# Fitting a minibinder to a peptidyl-prolyl cis-trans isomerase

Let's begin with the surface that the binder covered. Our target was a peptidyl-prolyl cis-trans isomerase, and the site had a floor of strands carrying phenylalanines, an isoleucine and an arginine. A short helix added more hydrophobic surface, and the surrounding loops offered methionines, charged side chains and exposed backbone.

Here is the target: MSNEKMTFHLDTGDVEIKLRPDLAPNHVARITELAAEGFYDGVVFHRVIAGFMAQGGDPTGTGMSGSDKPDLDQEFSKEPHVEGTCSMARTMDPNSANSQFFICLDDAGFLDGQYTVWGEVTSGMEAVHALPKGEPPAQPGAIKSVTLG

And here is the starting binder, 86 residues long: GLSKKQQKIVDELFDKIREKAKEKYPNASDKKIDEVVDEAKEMFEDDLEKADDEEEFKKRVDKYTKLAEDNGYLSVLPYGRELKAQ

This is the structural model for those sequences.
Amino acid sequence: MSNEKMTFHLDTGDVEIKLRPDLAPNHVARITELAAEGFYDGVVFHRVIAGFMAQGGDPTGTGMSGSDKPDLDQEFSKEPHVEGTCSMARTMDPNSANSQFFICLDDAGFLDGQYTVWGEVTSGMEAVHALPKGEPPAQPGAIKSVTLG
Amino acid sequence: GLSKKQQKIVDELFDKIREKAKEKYPNASDKKIDEVVDEAKEMFEDDLEKADDEEEFKKRVDKYTKLAEDNGYLSVLPYGRELKAQ
């Protein structure tokens, strides 16, 4: 499966992610579909909280929007949220994930079983830690482009 | 479950979180804010109940308290579309 990895080319450096379709096949499909369409190109990390996570995937940069694709049903698993975990943002409705995602900057075990893990960072966490902090940051970091495979 | 003493600590933390959320989002209904904060509280309570001893409980509470304080008591969950949409 040649699409078992993806690379986010961030302003702060490259982040290699191992995709986990064994955990979340529909979320992996969504993320890779949007990446292939260029949906994430230029999208900022609009919510970055030291000691917690970096959240992005909303092309408006406000946190209030997503893609025009249908929301996803949850794919919760027992995979723990640890530093480097790639997981999917949602509303209070567990079946409301769409395009927004987050990368954990530290252990976040209170999310376990309640958020859909779809990947894990295998290289480049220093680039994620280097993202400007804030809600939103004064000068948010962005995804320049995404490479699949 | 949590002891009475532990539950009081958690209740006081989340009462403060609720108060600060209402200050930050004055246009959000109290009901919507309460629903979000109550869900976060349940998730944190479930995680805190997994602590094997009082030292681990305290470490987790301190981490959650710092996370809430550093982020204005509102950004404890990766929610994006619910509170800002009001």

The binder met this surface with its second and third helices, the loop after them, and a short fourth helix. Every structure and binding outcome I'll describe was computed, and none was measured. A script chose the swaps, and each variant was compared with the best design so far, which I'll call the parent.

## The helices and the hydrophobic patch

We start with F44T, after which the predicted complex was less stable. In the second helix, the binder's Phe44 had rested against the target's Phe110, whereas the small, polar threonine found no lasting partner. Losing that aromatic contact probably outweighed a new salt bridge between binder Lys24 and target Glu135, and the swap was dropped.

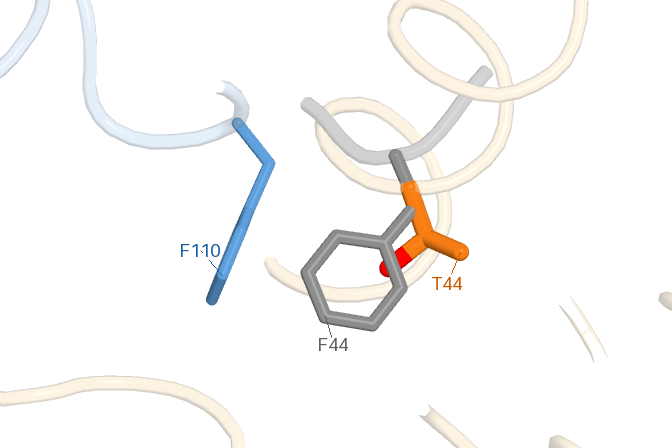
F44T beside target Phe110, with the old side chain in gray, the new one in orange and the target's residues in blue. In every panel, a dashed line is a polar contact in that particular model; the text goes by what most predictions agree on, which may be fewer bonds.

After E39F and R81G together, predicted binding remained comparable, so the parent stayed. Binder position 39 traded a salt bridge with target Arg90 for contact with Met92. In the fourth helix, binder Arg81 had engaged the target's Gly63, Met64, Ser65, Asp71 and Ser96, while glycine only grazed Gly63. Other contacts with target Met92 also disappeared. Gains may have offset losses, but this variant couldn't separate them.

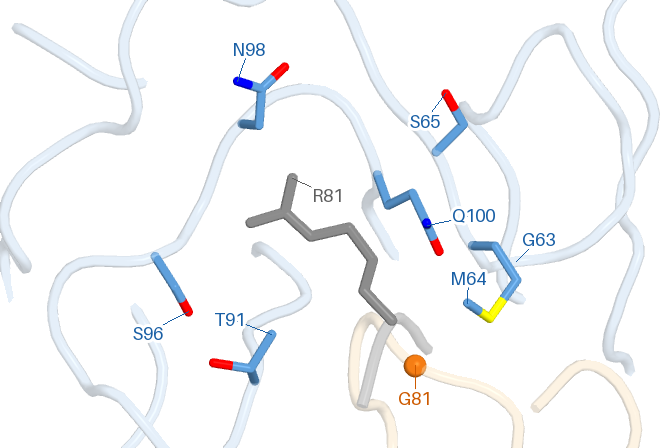
R81G among target residues including Gly63, Met64, Ser65 and Ser96.

L67F appeared to impair binding in the prediction and was discarded. The binder's Leu67, in the third helix, had leaned on target Phe52. A rigid ring may have been too bulky there, but the variant couldn't be placed reliably on the target, so that is a guess.

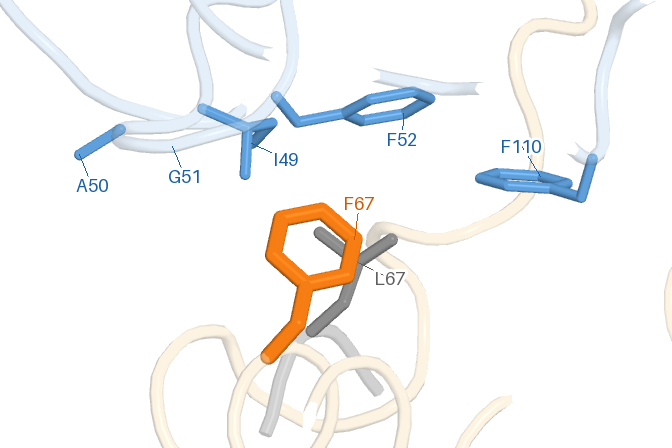
L67F with target Ile49, Ala50, Gly51, Phe52 and Phe110.

The sequence containing M43V was predicted to bind far more loosely, and the parent stood. From the second helix, binder Met43 had reached the target's Leu111, Gln114 and Tyr115. Valine is shorter, branched and less comfortable in a helix, so it plausibly couldn't fill that space. No trustworthy arrangement of the complex emerged to check this.

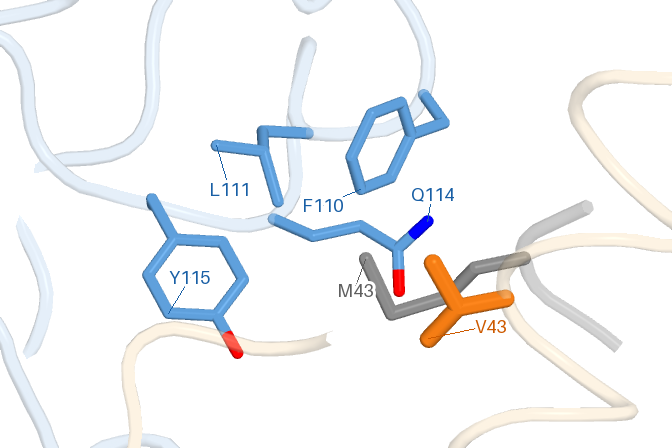
M43V with target Phe110, Leu111, Gln114 and Tyr115.

Following D47Y, the modelled complex was more stable. One turn beyond Met43, the binder's Asp47 had held a charged group near target Phe110. Tyrosine covered both that residue and its neighbour Gly109. A glycine leaves its backbone exposed, and a flat ring probably suited this shallow surface better than a carboxylate did. This variant became the parent.

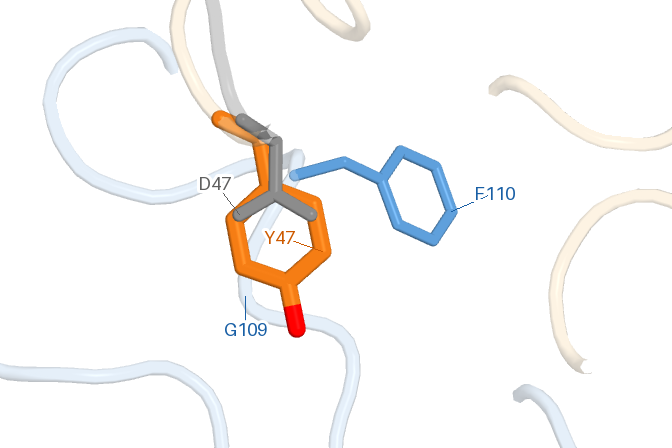
D47Y beside target Gly109 and Phe110.

## Around the binder's loop

Computed binding after G80T remained comparable, and the swap wasn't kept. At the start of the fourth helix, binder Gly80 had shared a backbone hydrogen bond with target Arg90, whereas threonine bonded to target Glu135. Binder Tyr79 picked up a bond to Arg90, while binder Pro78 lost the target's Phe102, Leu111 and Tyr115. The loop seemed to have rearranged without net benefit.

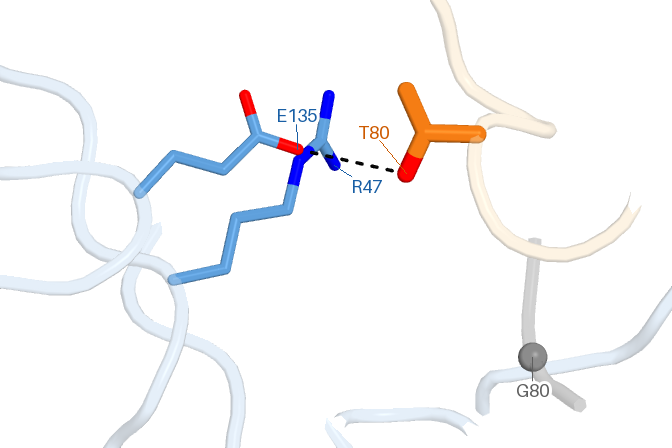
G80T near target Arg47 and Glu135, with the old binder laid onto the new pose.

N71F was predicted to impair binding, so the parent remained. In the binder's third helix, both asparagine and phenylalanine touched target Ile49, and the larger ring found no additional partner. Binder Tyr79 also lost contact with target Thr91. The extra bulk may have nudged the loop, although the contacts offered little explanation.

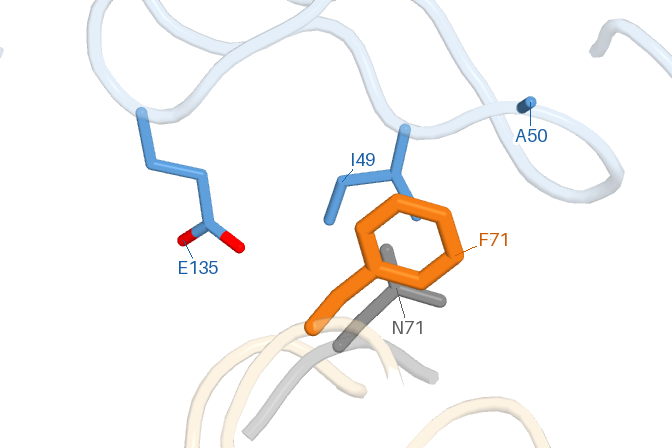
N71F with target Ile49, Ala50 and Glu135.

The sequence containing P78M was expected to bind more tightly, and it became the parent. Before the swap, the binder's loop proline had touched the target's Phe102, Leu111 and Tyr115. Methionine kept these and also reached Phe52, suggesting that a long, flexible side chain filled the hydrophobic pocket more fully. Nearby, binder Tyr79 exchanged a hydrogen bond with target Gln55 for bonds with Arg90 and Tyr115, and binder Arg81 let go of target Asp71 and Ser96.

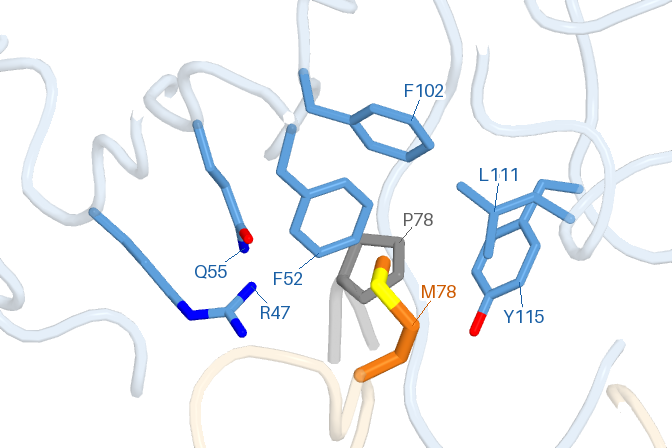
P78M among target Arg47, Phe52, Gln55, Phe102, Leu111 and Tyr115.

## The target's short helix and its acidic edge

Following Y47H, the predicted complex was less stable, so tyrosine stayed. The binder's histidine still touched target Gly109 and Phe110, and even added a hydrogen bond to the Gly109 backbone. The contacts alone didn't explain the result. Perhaps the smaller, more polar ring buried less surface, and an exposed hydrogen bond, competing with water, repaid little.

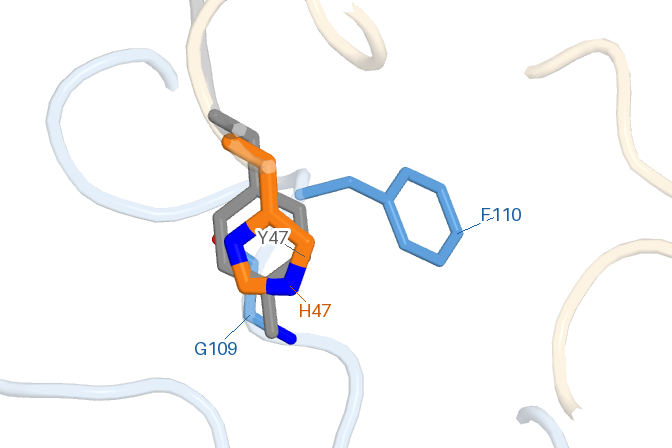
Y47H beside target Gly109 and Phe110.

Predicted binding after Y64E deteriorated sharply, and the swap was dropped. The binder's Tyr64, in the third helix, had lain against target Phe110, which glutamate scarcely reached. The fourth helix gained some contacts, but the binder's loop lost hydrogen bonds to target Glu135 and Arg90. I'd infer that the ring both covered Phe110 and helped hold the binder in position.

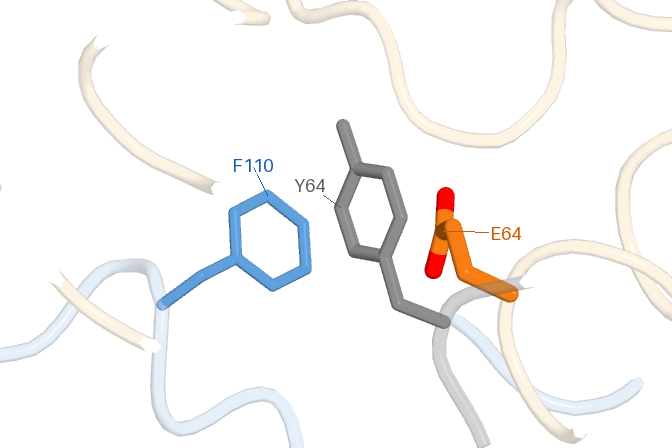
Y64E beside target Phe110.

K63E appeared to impair binding in the model and wasn't kept. The binder's Lys63, also in the third helix, had formed a salt bridge with target Asp106, whereas glutamate made no persistent contact. Reversing the charge likely turned attraction into repulsion near the target's Asp106 and Asp107. Hydrophobic contacts gained elsewhere apparently didn't compensate.

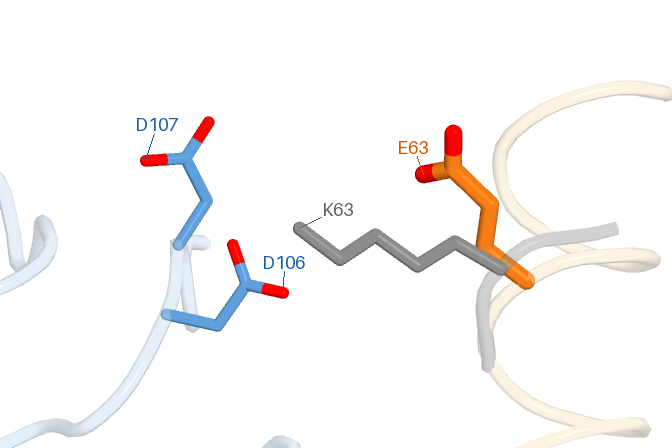
K63E with target Asp106 and Asp107.

## The loops along the target's rim

The sequence containing Y79H was predicted to bind more tightly. In the binder's loop, either ring nestled among the target's Arg90, Thr91, Met92 and Tyr115 and hydrogen-bonded to Tyr115. Tyrosine had also bonded to Arg90, but histidine engaged the backbone of both Arg90 and Thr91, and binder Glu39 regained its salt bridge with Arg90. The compact ring probably placed its polar atoms better against this target loop. This variant was carried forward.

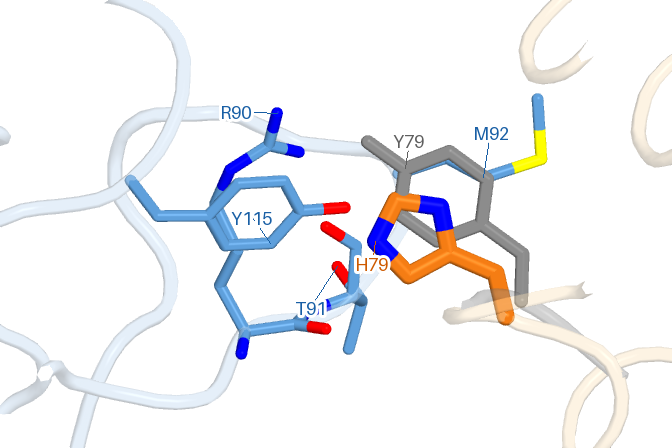
Y79H among target Arg90, Thr91, Met92 and Tyr115.

Following R81M, the computed complex was about equally stable, and the parent stayed. Binder Arg81 had bonded to the backbone of target Gly63 and touched Met64, while methionine only brushed that loop. As with the earlier glycine, losing these contacts seemed to cost little, perhaps because they lay at the edge of the site.

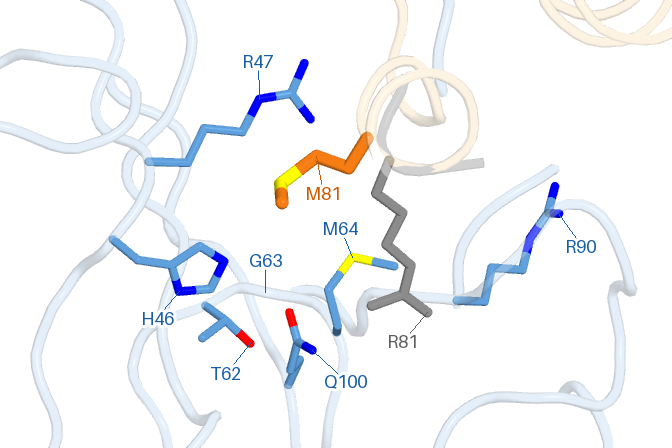
R81M with target residues including Thr62, Gly63 and Met64.

After K31E and G80T together, predicted binding remained comparable, and neither was kept. In this parent, neither binder position had a lasting contact with the target, and neither gained one. Binder His79 lost its bond to the backbone of target Thr91, which suggested that this particular bond was dispensable.

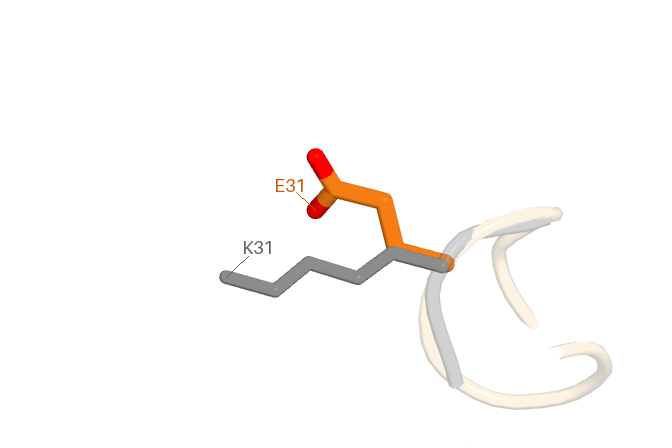
K31E, with no target residue close enough to be drawn.

## Across the floor and its flanks

Y64L with N71M appeared to impair modelled binding severely, and both were discarded. In the binder's third helix, leucine lost the tyrosine's contact with target Phe110, while methionine touched target Ile49 as asparagine had. Binder His79 also came away from target Arg90. Given Y64E, I'd suspect the missing ring, but N71F had also been unfavorable, so either swap could have contributed.

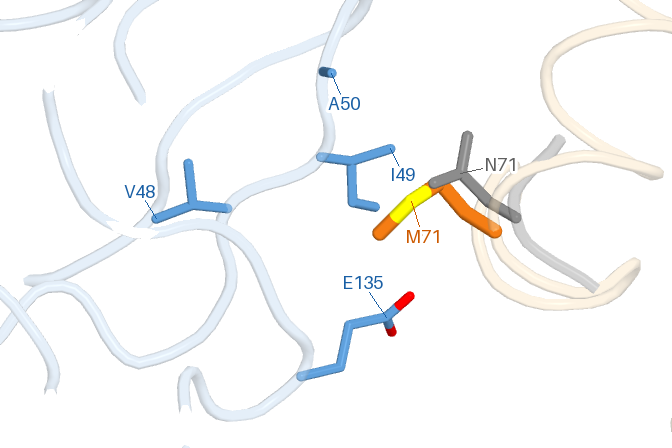
N71M with target Val48, Ile49, Ala50 and Glu135.

The sequence containing E39N and L74A was expected to bind more tightly, and it became the parent. Binder position 39 gave up its salt bridge with target Arg90 but stayed against Met92. In the binder's loop, Leu74 had only skimmed target Arg47, and alanine made no regular contact. Elsewhere, binder Lys24 paired with target Glu135 and binder Asn71 bonded to the backbone of target Ala50, while binder His79 lost its bond to target Thr91. Smaller side chains may have let the binder settle differently, but neither swap was tested alone.

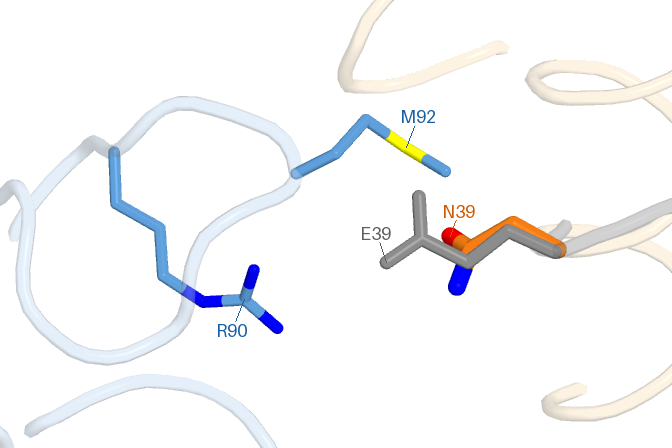
E39N beside target Arg90 and Met92.

Following V76L, the predicted complex was about as stable as before, so valine stayed. In the binder's loop, leucine turned a glancing touch on target Phe52 into a fuller contact. However, the backbone of binder Met78 lost its hydrogen bond to target Arg47, and the two effects may have cancelled.

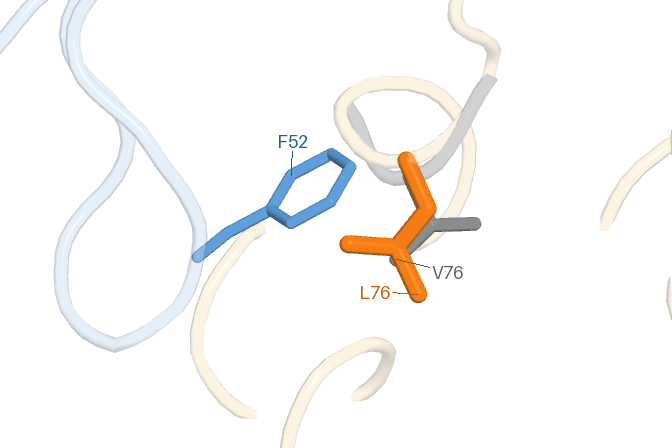
V76L beside target Phe52.

Computed binding after F44W and E82L deteriorated, and the parent stood. The binder's tryptophan pressed on target Phe110, which Phe44 by then hardly touched, but binder Tyr64 lost its own contact there. In the fourth helix, leucine stayed against target Met92 but couldn't replace glutamate's hydrogen bond to that residue's backbone. The binder also lost the links from its Asn71 to target Ala50 and its Met78 to target Phe52. Crowding, the missing bonds or both could have been responsible.

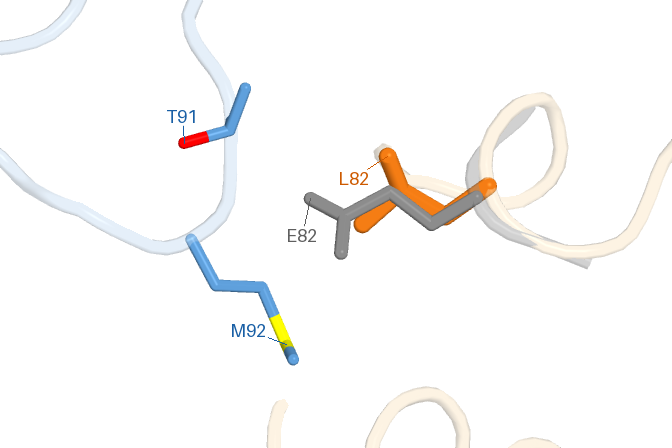
E82L beside target Thr91 and Met92.

Y47Q was predicted to impair binding and wasn't kept. The binder's glutamine still touched target Phe110 and reached Asp112, bonding to its backbone, but it no longer covered Gly109. As with histidine, an added hydrogen bond didn't seem to make up for tyrosine's broad ring.

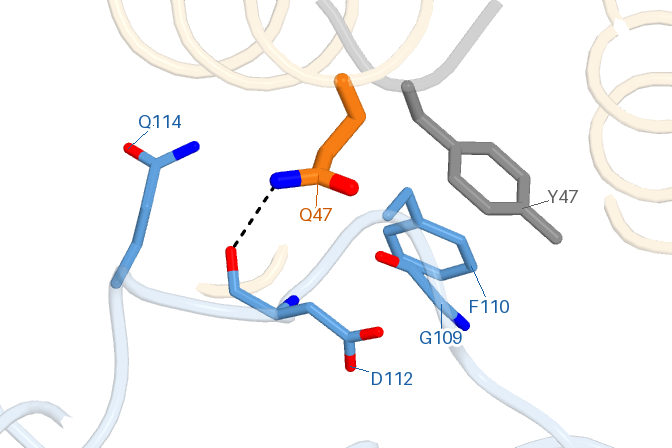
Y47Q with target Gly109, Phe110, Asp112 and Gln114.

## The interface as a whole

The best design carried D47Y, P78M, Y79H, E39N and L74A, and its predicted binding was far better than that of the starting binder.

Here is its sequence: GLSKKQQKIVDELFDKIREKAKEKYPNASDKKIDEVVDNAKEMFEDYLEKADDEEEFKKRVDKYTKLAEDNGYASVLMHGRELKAQ

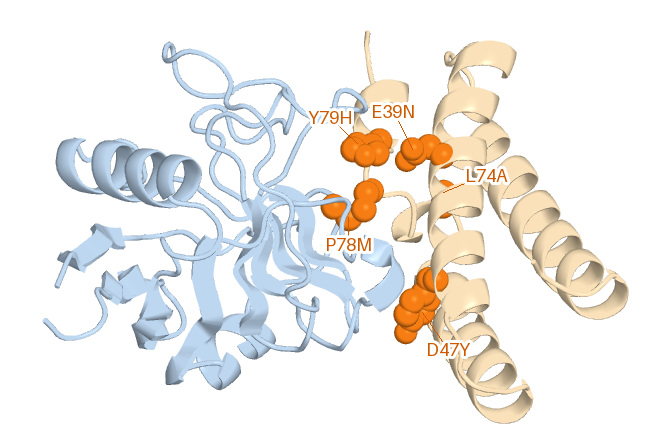
The whole final complex, with the target in pale blue, the binder in pale orange and the side chains that differ from the start as orange spheres.

So what did this target want? In the binder's loop, the predictions favored a flexible hydrophobic side chain, methionine, at 78 and a compact hydrogen-bonding ring, histidine, at 79, with the loop's backbone bonded to target Arg47. On the binder's helices, they favored tyrosines at 47 and 64 around target Phe110, with phenylalanine nearby at 44. They also preferred a long methionine at binder position 43, leucine at 67, a small polar asparagine at 71, and a positive charge at 63 facing target Asp106.

Binder positions 76, 80 and 81 tolerated the swaps tried, and the salt bridge from 39 appeared expendable. The predictions argued against adding rings at 67 or 71, placing an acid at 63, or trading the tyrosine at 47 for a smaller polar residue. Above all, they favored keeping the binder's Met43 and Tyr64, since the largest predicted losses came in variants that shortened the first or removed the ring of the second.